The starting design was a nanobody of 115 residues that had no well-defined position on its target, a STAS/SEC14 domain-containing protein from Gammaproteobacteria. Every structure and binding outcome described here was predicted by computation, and none was measured.

Target sequence: MQRMNYHGHFTLWRENQLIVAKVYGAWSMDTAQDYATQLKDLALSMNGQPWARVVFLDQWQLGTPDFEKVMKDLMSWCVSHQLKYTAYVFQPSHLREHQLDKVINQASDTSQKKIFTHQQDALDWLNSVGFALPSLSNSKC

Starting nanobody: QLQLVESGGGLVQAGGSMRLSCAASRNIEYYLIGWHRQAPGKQRELVAKINLSYTSYADSVKGRFTISRDNTKNTVYLQMNSLKVEDTAVYYCAIMTAFEDWGSWGQGTQVTVSS

The two are predicted to dock like this:
Amino acid sequence: MQRMNYHGHFTLWRENQLIVAKVYGAWSMDTAQDYATQLKDLALSMNGQPWARVVFLDQWQLGTPDFEKVMKDLMSWCVSHQLKYTAYVFQPSHLREHQLDKVINQASDTSQKKIFTHQQDALDWLNSVGFALPSLSNSKC
Amino acid sequence: QLQLVESGGGLVQAGGSMRLSCAASRNIEYYLIGWHRQAPGKQRELVAKINLSYTSYADSVKGRFTISRDNTKNTVYLQMNSLKVEDTAVYYCAIMTAFEDWGSWGQGTQVTVSS
Repeated sequence: MQRMNYHGHFTLWRENQLIVAKVYGAWSMDTAQDYATQLKDLALSMNGQPWARVVFLDQWQLGTPDFEKVMKDLMSWCVSHQLKYTAYVFQPSHLREHQLDKVINQASDTSQKKIFTHQQDALDWLNSVGFALPSLSNSKC
Repeated sequence: QLQLVESGGGLVQAGGSMRLSCAASRNIEYYLIGWHRQAPGKQRELVAKINLSYTSYADSVKGRFTISRDNTKNTVYLQMNSLKVEDTAVYYCAIMTAFEDWGSWGQGTQVTVSS
């Protein structure tokens, strides 16, 4: 039995030069601001080196339109701070695809972006462009 | 291969304090680490998590438990104060992973709070 809290929240962490985000529920402005603050801190911990991100969207129910400005500003900031690649992972049956297109295809995000339906394909792609996920490597060993 | 080992559990009286340790086999500075617990007959639940300096807690333990990290020792701690009988559980630490939400589980350490 799964005991997940579907109030708007996220988990966000770094492995090597890869930042991983899992996002959940309907986001408020406060959640988006907290996410932006934590993502920037992780990106700054890269000490100016190139980095990439993977975002798991399967359980995200989007948020109010208010958070979109925060996310636009965040993506512009990330690109100016060495973000190179973004992988988005979601199953279309679990997400509102047309609304997610607006979030994913923001003009302010000029990183090289790809969308995947299976998480292994996303991680394989990021590895192929130089951004490995050590926890996966240890799992597969 | 990241390995996590919990220690510090035992028997304690209600109102007492205890500190649990989660020792990692390698540098965990940038990992998201969580303490979880499983009481008899209940599902495992997240109690506290830490990423860099950011912490969060289950409502049932806010104000009583503190998660912290010493990166020089590759260790995450759970300081438990004002313990209640309902805090009795096996406590586990784990990391967040891309394939699973929580993985690399330790073996667990028993905490028993007596009235």

Residues are numbered sequentially along each chain, without an antibody numbering scheme. Each step was compared with the parent, the best design up to that point.

## Step 1: F99W

Phe99, in the binder's CDR3, had no assignable partners in the unsettled starting complex. With tryptophan there, the modelled interaction got stronger. Trp99 lay against target Gln120, Leu123, Lys140 and Cys141, and its backbone hydrogen-bonded to Gln119. The larger ring probably helped anchor the loop, and this variant became the parent.

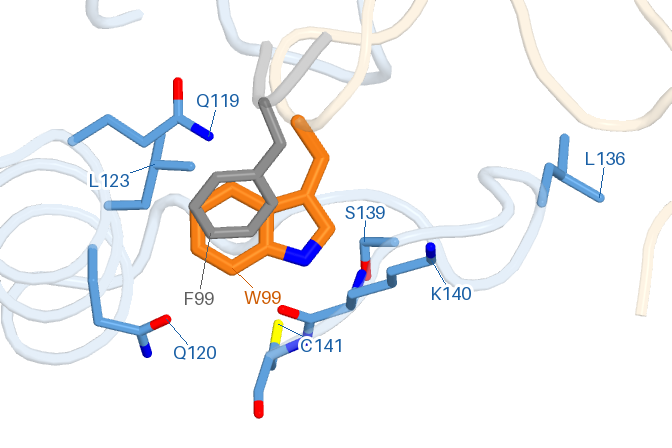
F99W with target Gln119, Gln120, Leu123, Lys140 and Cys141, showing the old side chain in gray, the new in orange and target residues in blue. Only one of the repeated predictions is pictured each time, with dashes for its possible hydrogen bonds; the discussion ignores those that don't recur across predictions.

## Step 2: D101W

Asp101 of CDR3, which formed a salt bridge with target Lys22, was changed to tryptophan. The variant underperformed in silico and was set aside. It could no longer be placed reliably, perhaps because a neutral ring could not replace the charge pair.

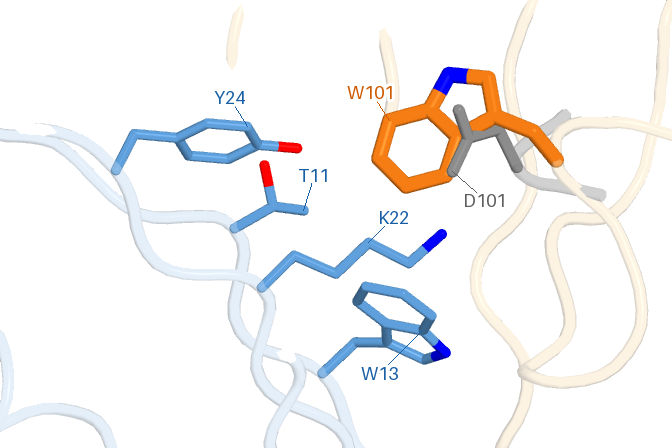
D101W near target Thr11, Trp13, Lys22 and Tyr24.

## Step 3: A98V

Ala98 of CDR3 touched target Val20 and made a backbone hydrogen bond to Glu15. Valine was predicted to strengthen binding greatly and was kept. Val98 retained that bond, added another from its backbone to target Gln119, and met Phe56, Leu123 and Leu133. Its two extra methyl groups appeared to fill a hydrophobic recess beyond alanine's reach.

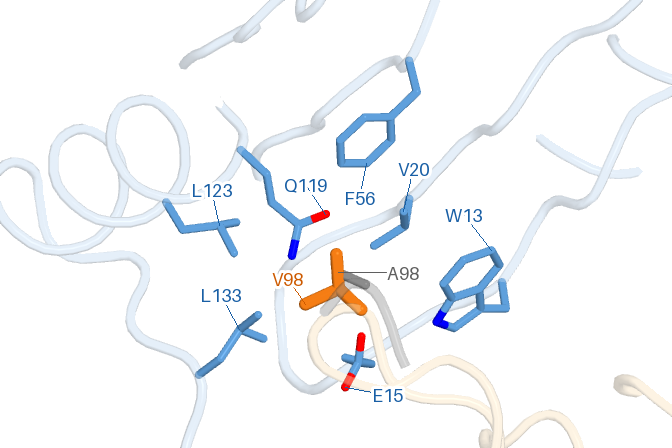
A98V among target Glu15, Val20, Phe56, Gln119, Leu123 and Leu133.

## Step 4: S53K

Ser53 of CDR2 had no consistent partner on the target. Lysine gave a better predicted binder, which became the parent. Lys53 only grazed target Asp41, so direct contact explained little, although attraction between the opposite charges may have helped.

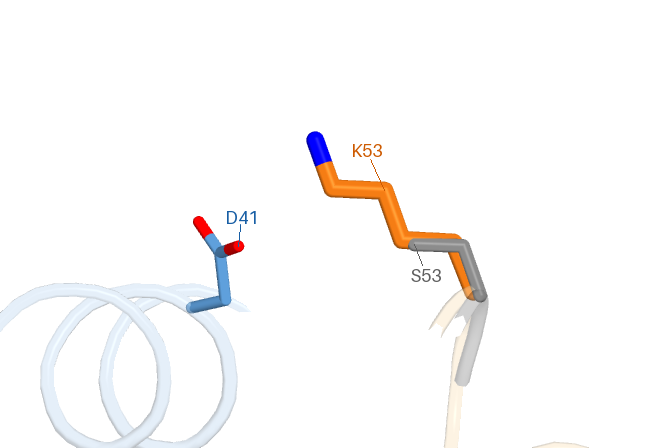
S53K beside target Asp41.

## Step 5: N51R

Arginine replaced CDR2 Asn51, which hydrogen-bonded to the backbone of target Leu12. The modelled interaction became much weaker, and asparagine stayed. Arg51 kept the bond, added one to target Gln38 and lay along Leu12, Trp13 and Leu42. Further contacts formed elsewhere, but binder Leu32 lost target Trp13, and binder Leu52 lost Asp41 and Leu42. The long side chain seemed to gain its contacts at the expense of more valuable packing.

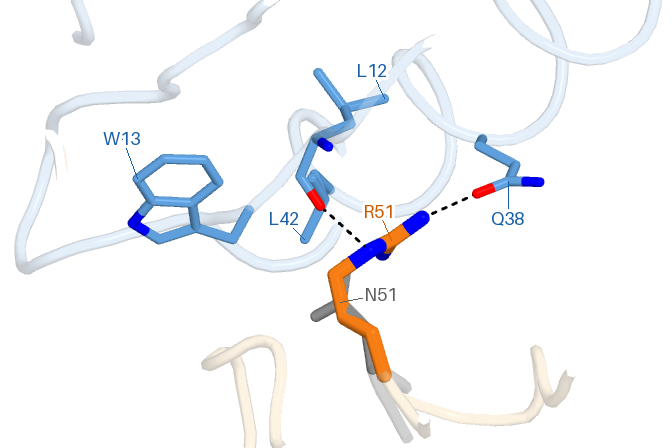
N51R with target Leu12, Trp13, Gln38 and Leu42.

## Step 6: D101K

This replacement reversed the charge of binder Asp101, the salt-bridge partner of target Lys22. It was predicted to be strongly deleterious and was dropped. Lys101 found no lasting contact, plausibly because the two lysines repelled each other. Together with D101W, this suggested a need for negative charge here.

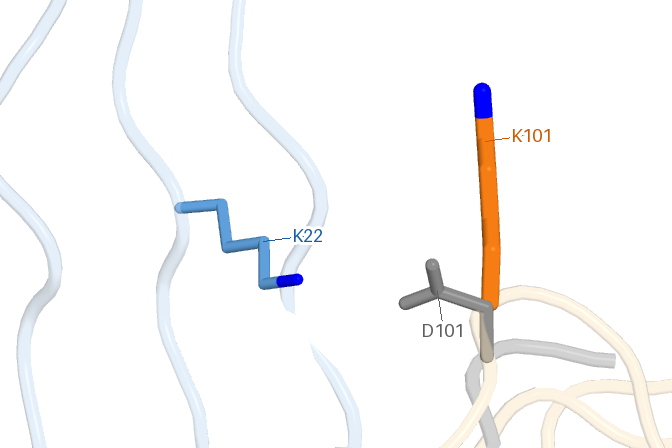
D101K beside target Lys22.

## Step 7: L52T

Leu52 of CDR2 rested on target Asp41 and Leu42. Threonine made a far poorer predicted binder, so the parent stood. Thr52 merely brushed Leu42. Gains elsewhere, including a salt bridge from binder Lys53 to target Asp41, apparently could not repay the loss of leucine's nonpolar surface.

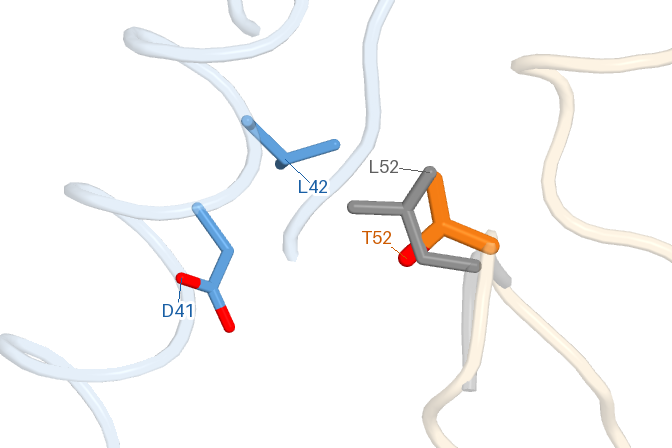
L52T with target Asp41 and Leu42.

## Step 8: L32Y

Tyrosine took the place of CDR1 Leu32, which leaned on target Trp13. The replacement was predicted to weaken binding and was not retained. Tyr32 touched both Trp13 and Thr11 of the target, so lost contact was no explanation. A rigid ring with a polar tip may have fitted this strand surface less comfortably.

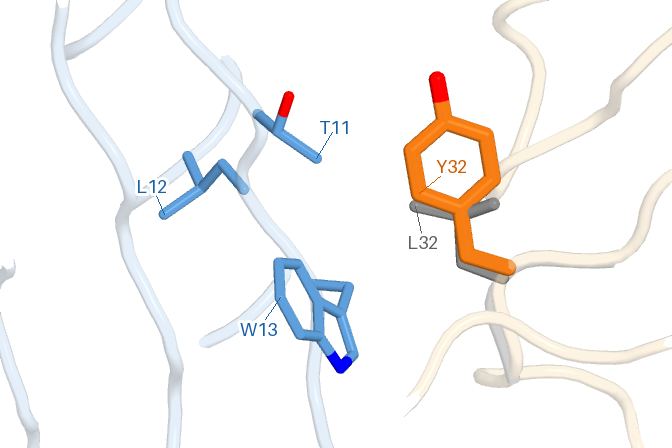
L32Y with target Thr11, Leu12 and Trp13.

## Step 9: M96Q

Met96 of CDR3 also lay against target Trp13. Its glutamine variant underperformed badly in silico and was discarded. Gln96 reached target Thr11 and Trp13, and new backbone hydrogen bonds appeared nearby. However, binder Leu32 left Trp13, while binder Val98 lost its bond to Glu15 and its contact with Leu123. A polar amide in this nonpolar cluster probably disturbed the seating of its neighbours.

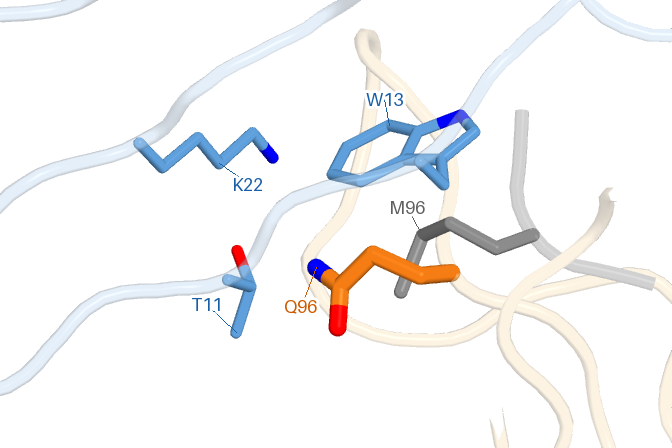
M96Q near target Thr11, Trp13 and Lys22.

## Step 10: Y54G

Tyr54 of CDR2 covered Gln38 and Asp41 on a target helix and hydrogen-bonded to Asp41. With glycine, predicted binding weakened sharply, and tyrosine was retained. The complex had no dependable arrangement. Removing the ring and hydroxyl likely cost an anchor, and glycine may also have loosened the loop.

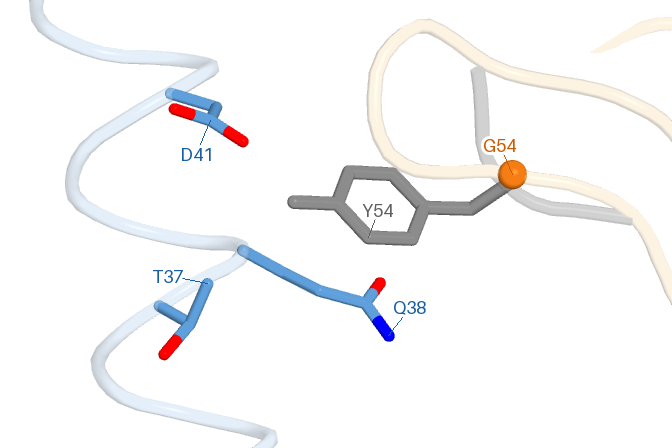
Y54G laid onto the parent's pose, with target Thr37, Gln38 and Asp41.

## Step 11: V98A

Binder Val98, in contact with target Phe56, Leu123 and Leu133, was returned to alanine. The modelled interaction got far weaker, and valine remained. Ala98 kept the backbone hydrogen bonds to target Glu15 and Gln119 but packed only against Val20. Since both bonds survived, valine's advantage most likely came from hydrophobic filling.

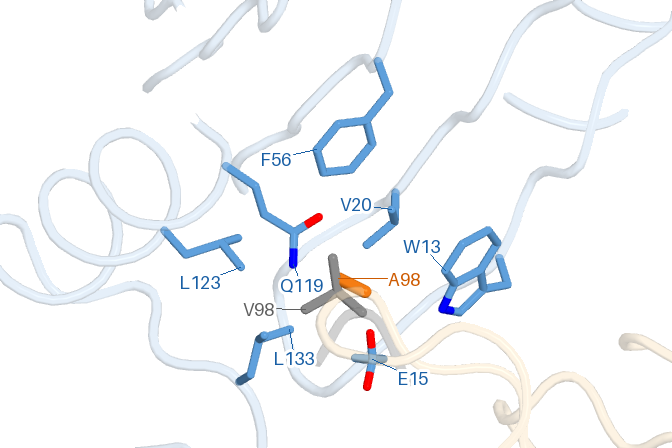
V98A among target Val20, Phe56, Leu123 and Leu133.

## Step 12: M96Y

Binder Met96, a partner of target Trp13, was exchanged for tyrosine. The result was a poorer predicted binder and was not carried forward. Tyr96 touched target Thr11 and Trp13, and contacts were gained elsewhere, leaving the decline without an obvious cause. Methionine's flexible, nonpolar chain may have suited Trp13 better than either an amide or a phenol.

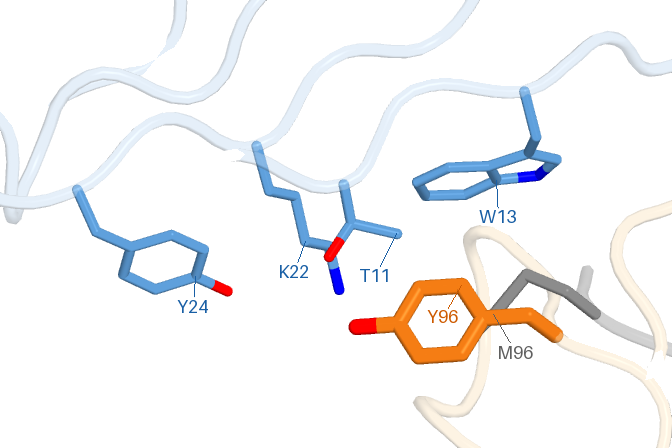
M96Y near target Thr11, Trp13, Lys22 and Tyr24.

## Step 13: K53Q/T97N/W99Y

Three binder residues changed together. Lys53 had only skimmed target Asp41, Thr97 of CDR3 had lightly touched Trp13, Glu15 and Leu136, and Trp99 by now rested on Gln120 and Leu123. The combination outperformed the parent in silico and succeeded it.

Gln53 hydrogen-bonded to target Asp41, and Asn97 settled against Leu136, as did binder Leu2. Tyr99 kept tryptophan's partners, reached target Leu133 and hydrogen-bonded to Gln120, although binder Val98 lost its bond to Gln119. Better-placed polar groups and closer packing may both have contributed, but no single replacement could be credited.

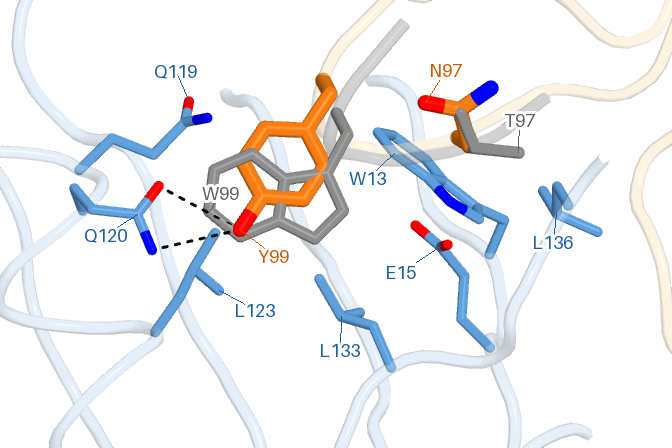
W99Y and T97N with target Gln120, Leu123, Leu133 and Leu136.

## Step 14: N51D

Binder Asn51, bonded to the backbone of target Leu12, became the similarly shaped aspartate. This was predicted to be highly deleterious and was rejected. No clear binding geometry remained. Aspartate lacks the amide's hydrogen-bond donor and adds a charge. Taken with the arginine result, this suggested that the site favored a compact, neutral donor.

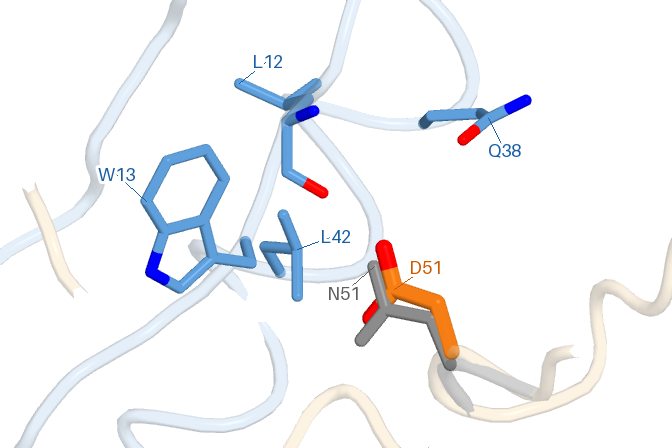
N51D laid onto the parent's pose, with target Leu12, Trp13, Gln38 and Leu42.

## Step 15: Y30Q

Tyr30 of CDR1 lay against target Arg14 and Ser45. Glutamine was predicted to be roughly neutral, and the parent was unchanged. Gln30 lost Ser45 but stayed against Arg14 and hydrogen-bonded to it, seemingly an even exchange.

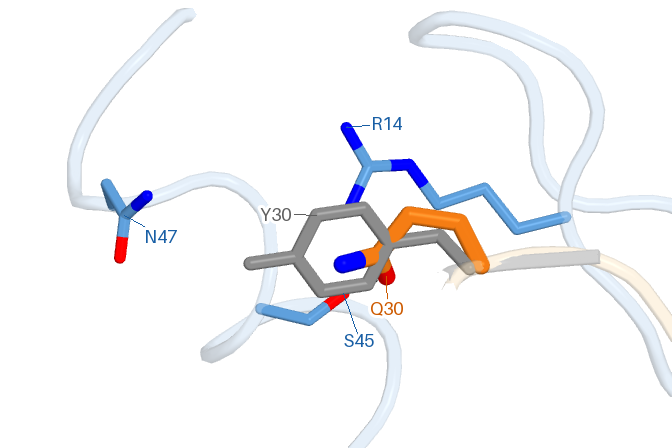
Y30Q with target Arg14, Ser45 and Asn47.

## Step 16: L32I

Binder Leu32, seated on target Trp13, was swapped for its isomer isoleucine. Predicted binding weakened greatly, so leucine stayed. The variant had no trustworthy placement on the target. Branching nearer the backbone may have spoiled the fit, and, as with tyrosine, shape seemed to matter at this position.

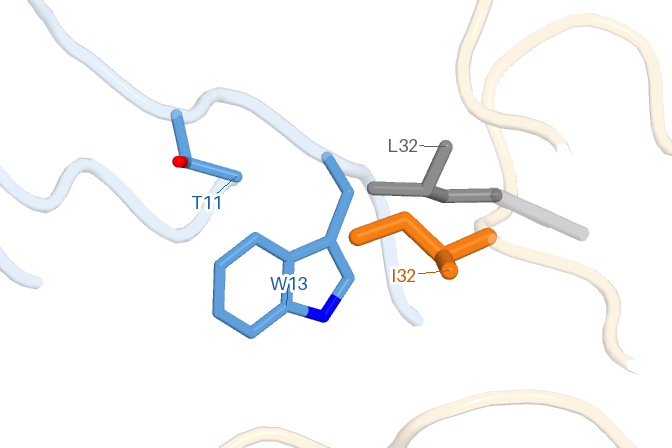
L32I with target Thr11 and Trp13.

## Step 17: S104Y

Ser104 of CDR3 made only glancing contact with target Leu136. With tyrosine, the modelled interaction stayed about as strong, and the replacement was not adopted. Tyr104 lay on Leu136 and hydrogen-bonded to the backbone of target Ser137, while binder Leu2 lost its hold on Leu136. One contact may simply have displaced another.

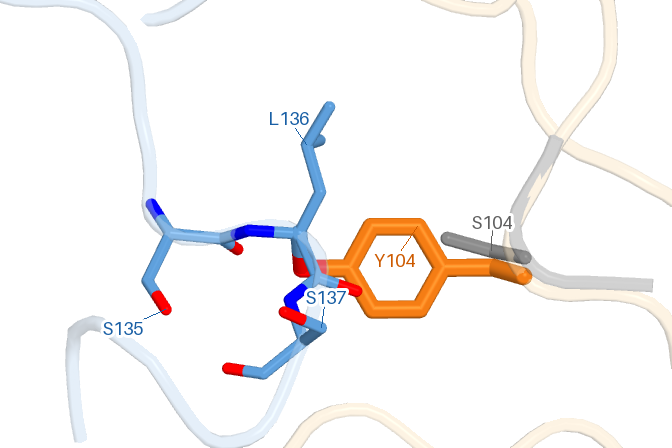
S104Y with target Ser135, Leu136 and Ser137.

## The best design and what the target favors

The best of the series was the variant from step 13, which differed from the start by S53Q/T97N/A98V/F99Y. It was a far better predicted binder than the start and had a confidently modelled interface.

Final sequence: QLQLVESGGGLVQAGGSMRLSCAASRNIEYYLIGWHRQAPGKQRELVAKINLQYTSYADSVKGRFTISRDNTKNTVYLQMNSLKVEDTAVYYCAIMNVYEDWGSWGQGTQVTVSS

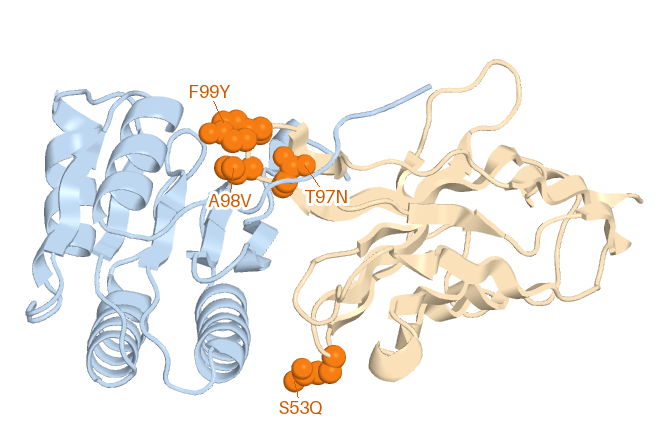
The whole final complex, with the target in pale blue, the binder in pale orange and side chains that differ from the start as orange spheres.

The predictions favored a binder that matched two nonpolar patches closely. Valine at binder position 98 filled the space by target Phe56, Leu123 and Leu133, with tryptophan or tyrosine at 99 alongside. Leucine at 32 and methionine at 96 covered target Trp13. On the helix bearing target Gln38, Asp41 and Leu42, the models preferred binder Leu52 and Tyr54, with a long polar side chain at 53. They also favored two specific polar partners: a small neutral amide at 51 for the backbone of target Leu12, and a carboxylate at 101 for target Lys22.

Binder positions 30 and 104 tolerated the replacements tried. The predictions argued against shrinking 52, 54 or 98, placing a charge at 51, removing the acid at 101, or altering the shape or polarity of the side chains around target Trp13. Additional contacts were no guarantee of stronger predicted binding, especially when existing hydrophobic packing was lost.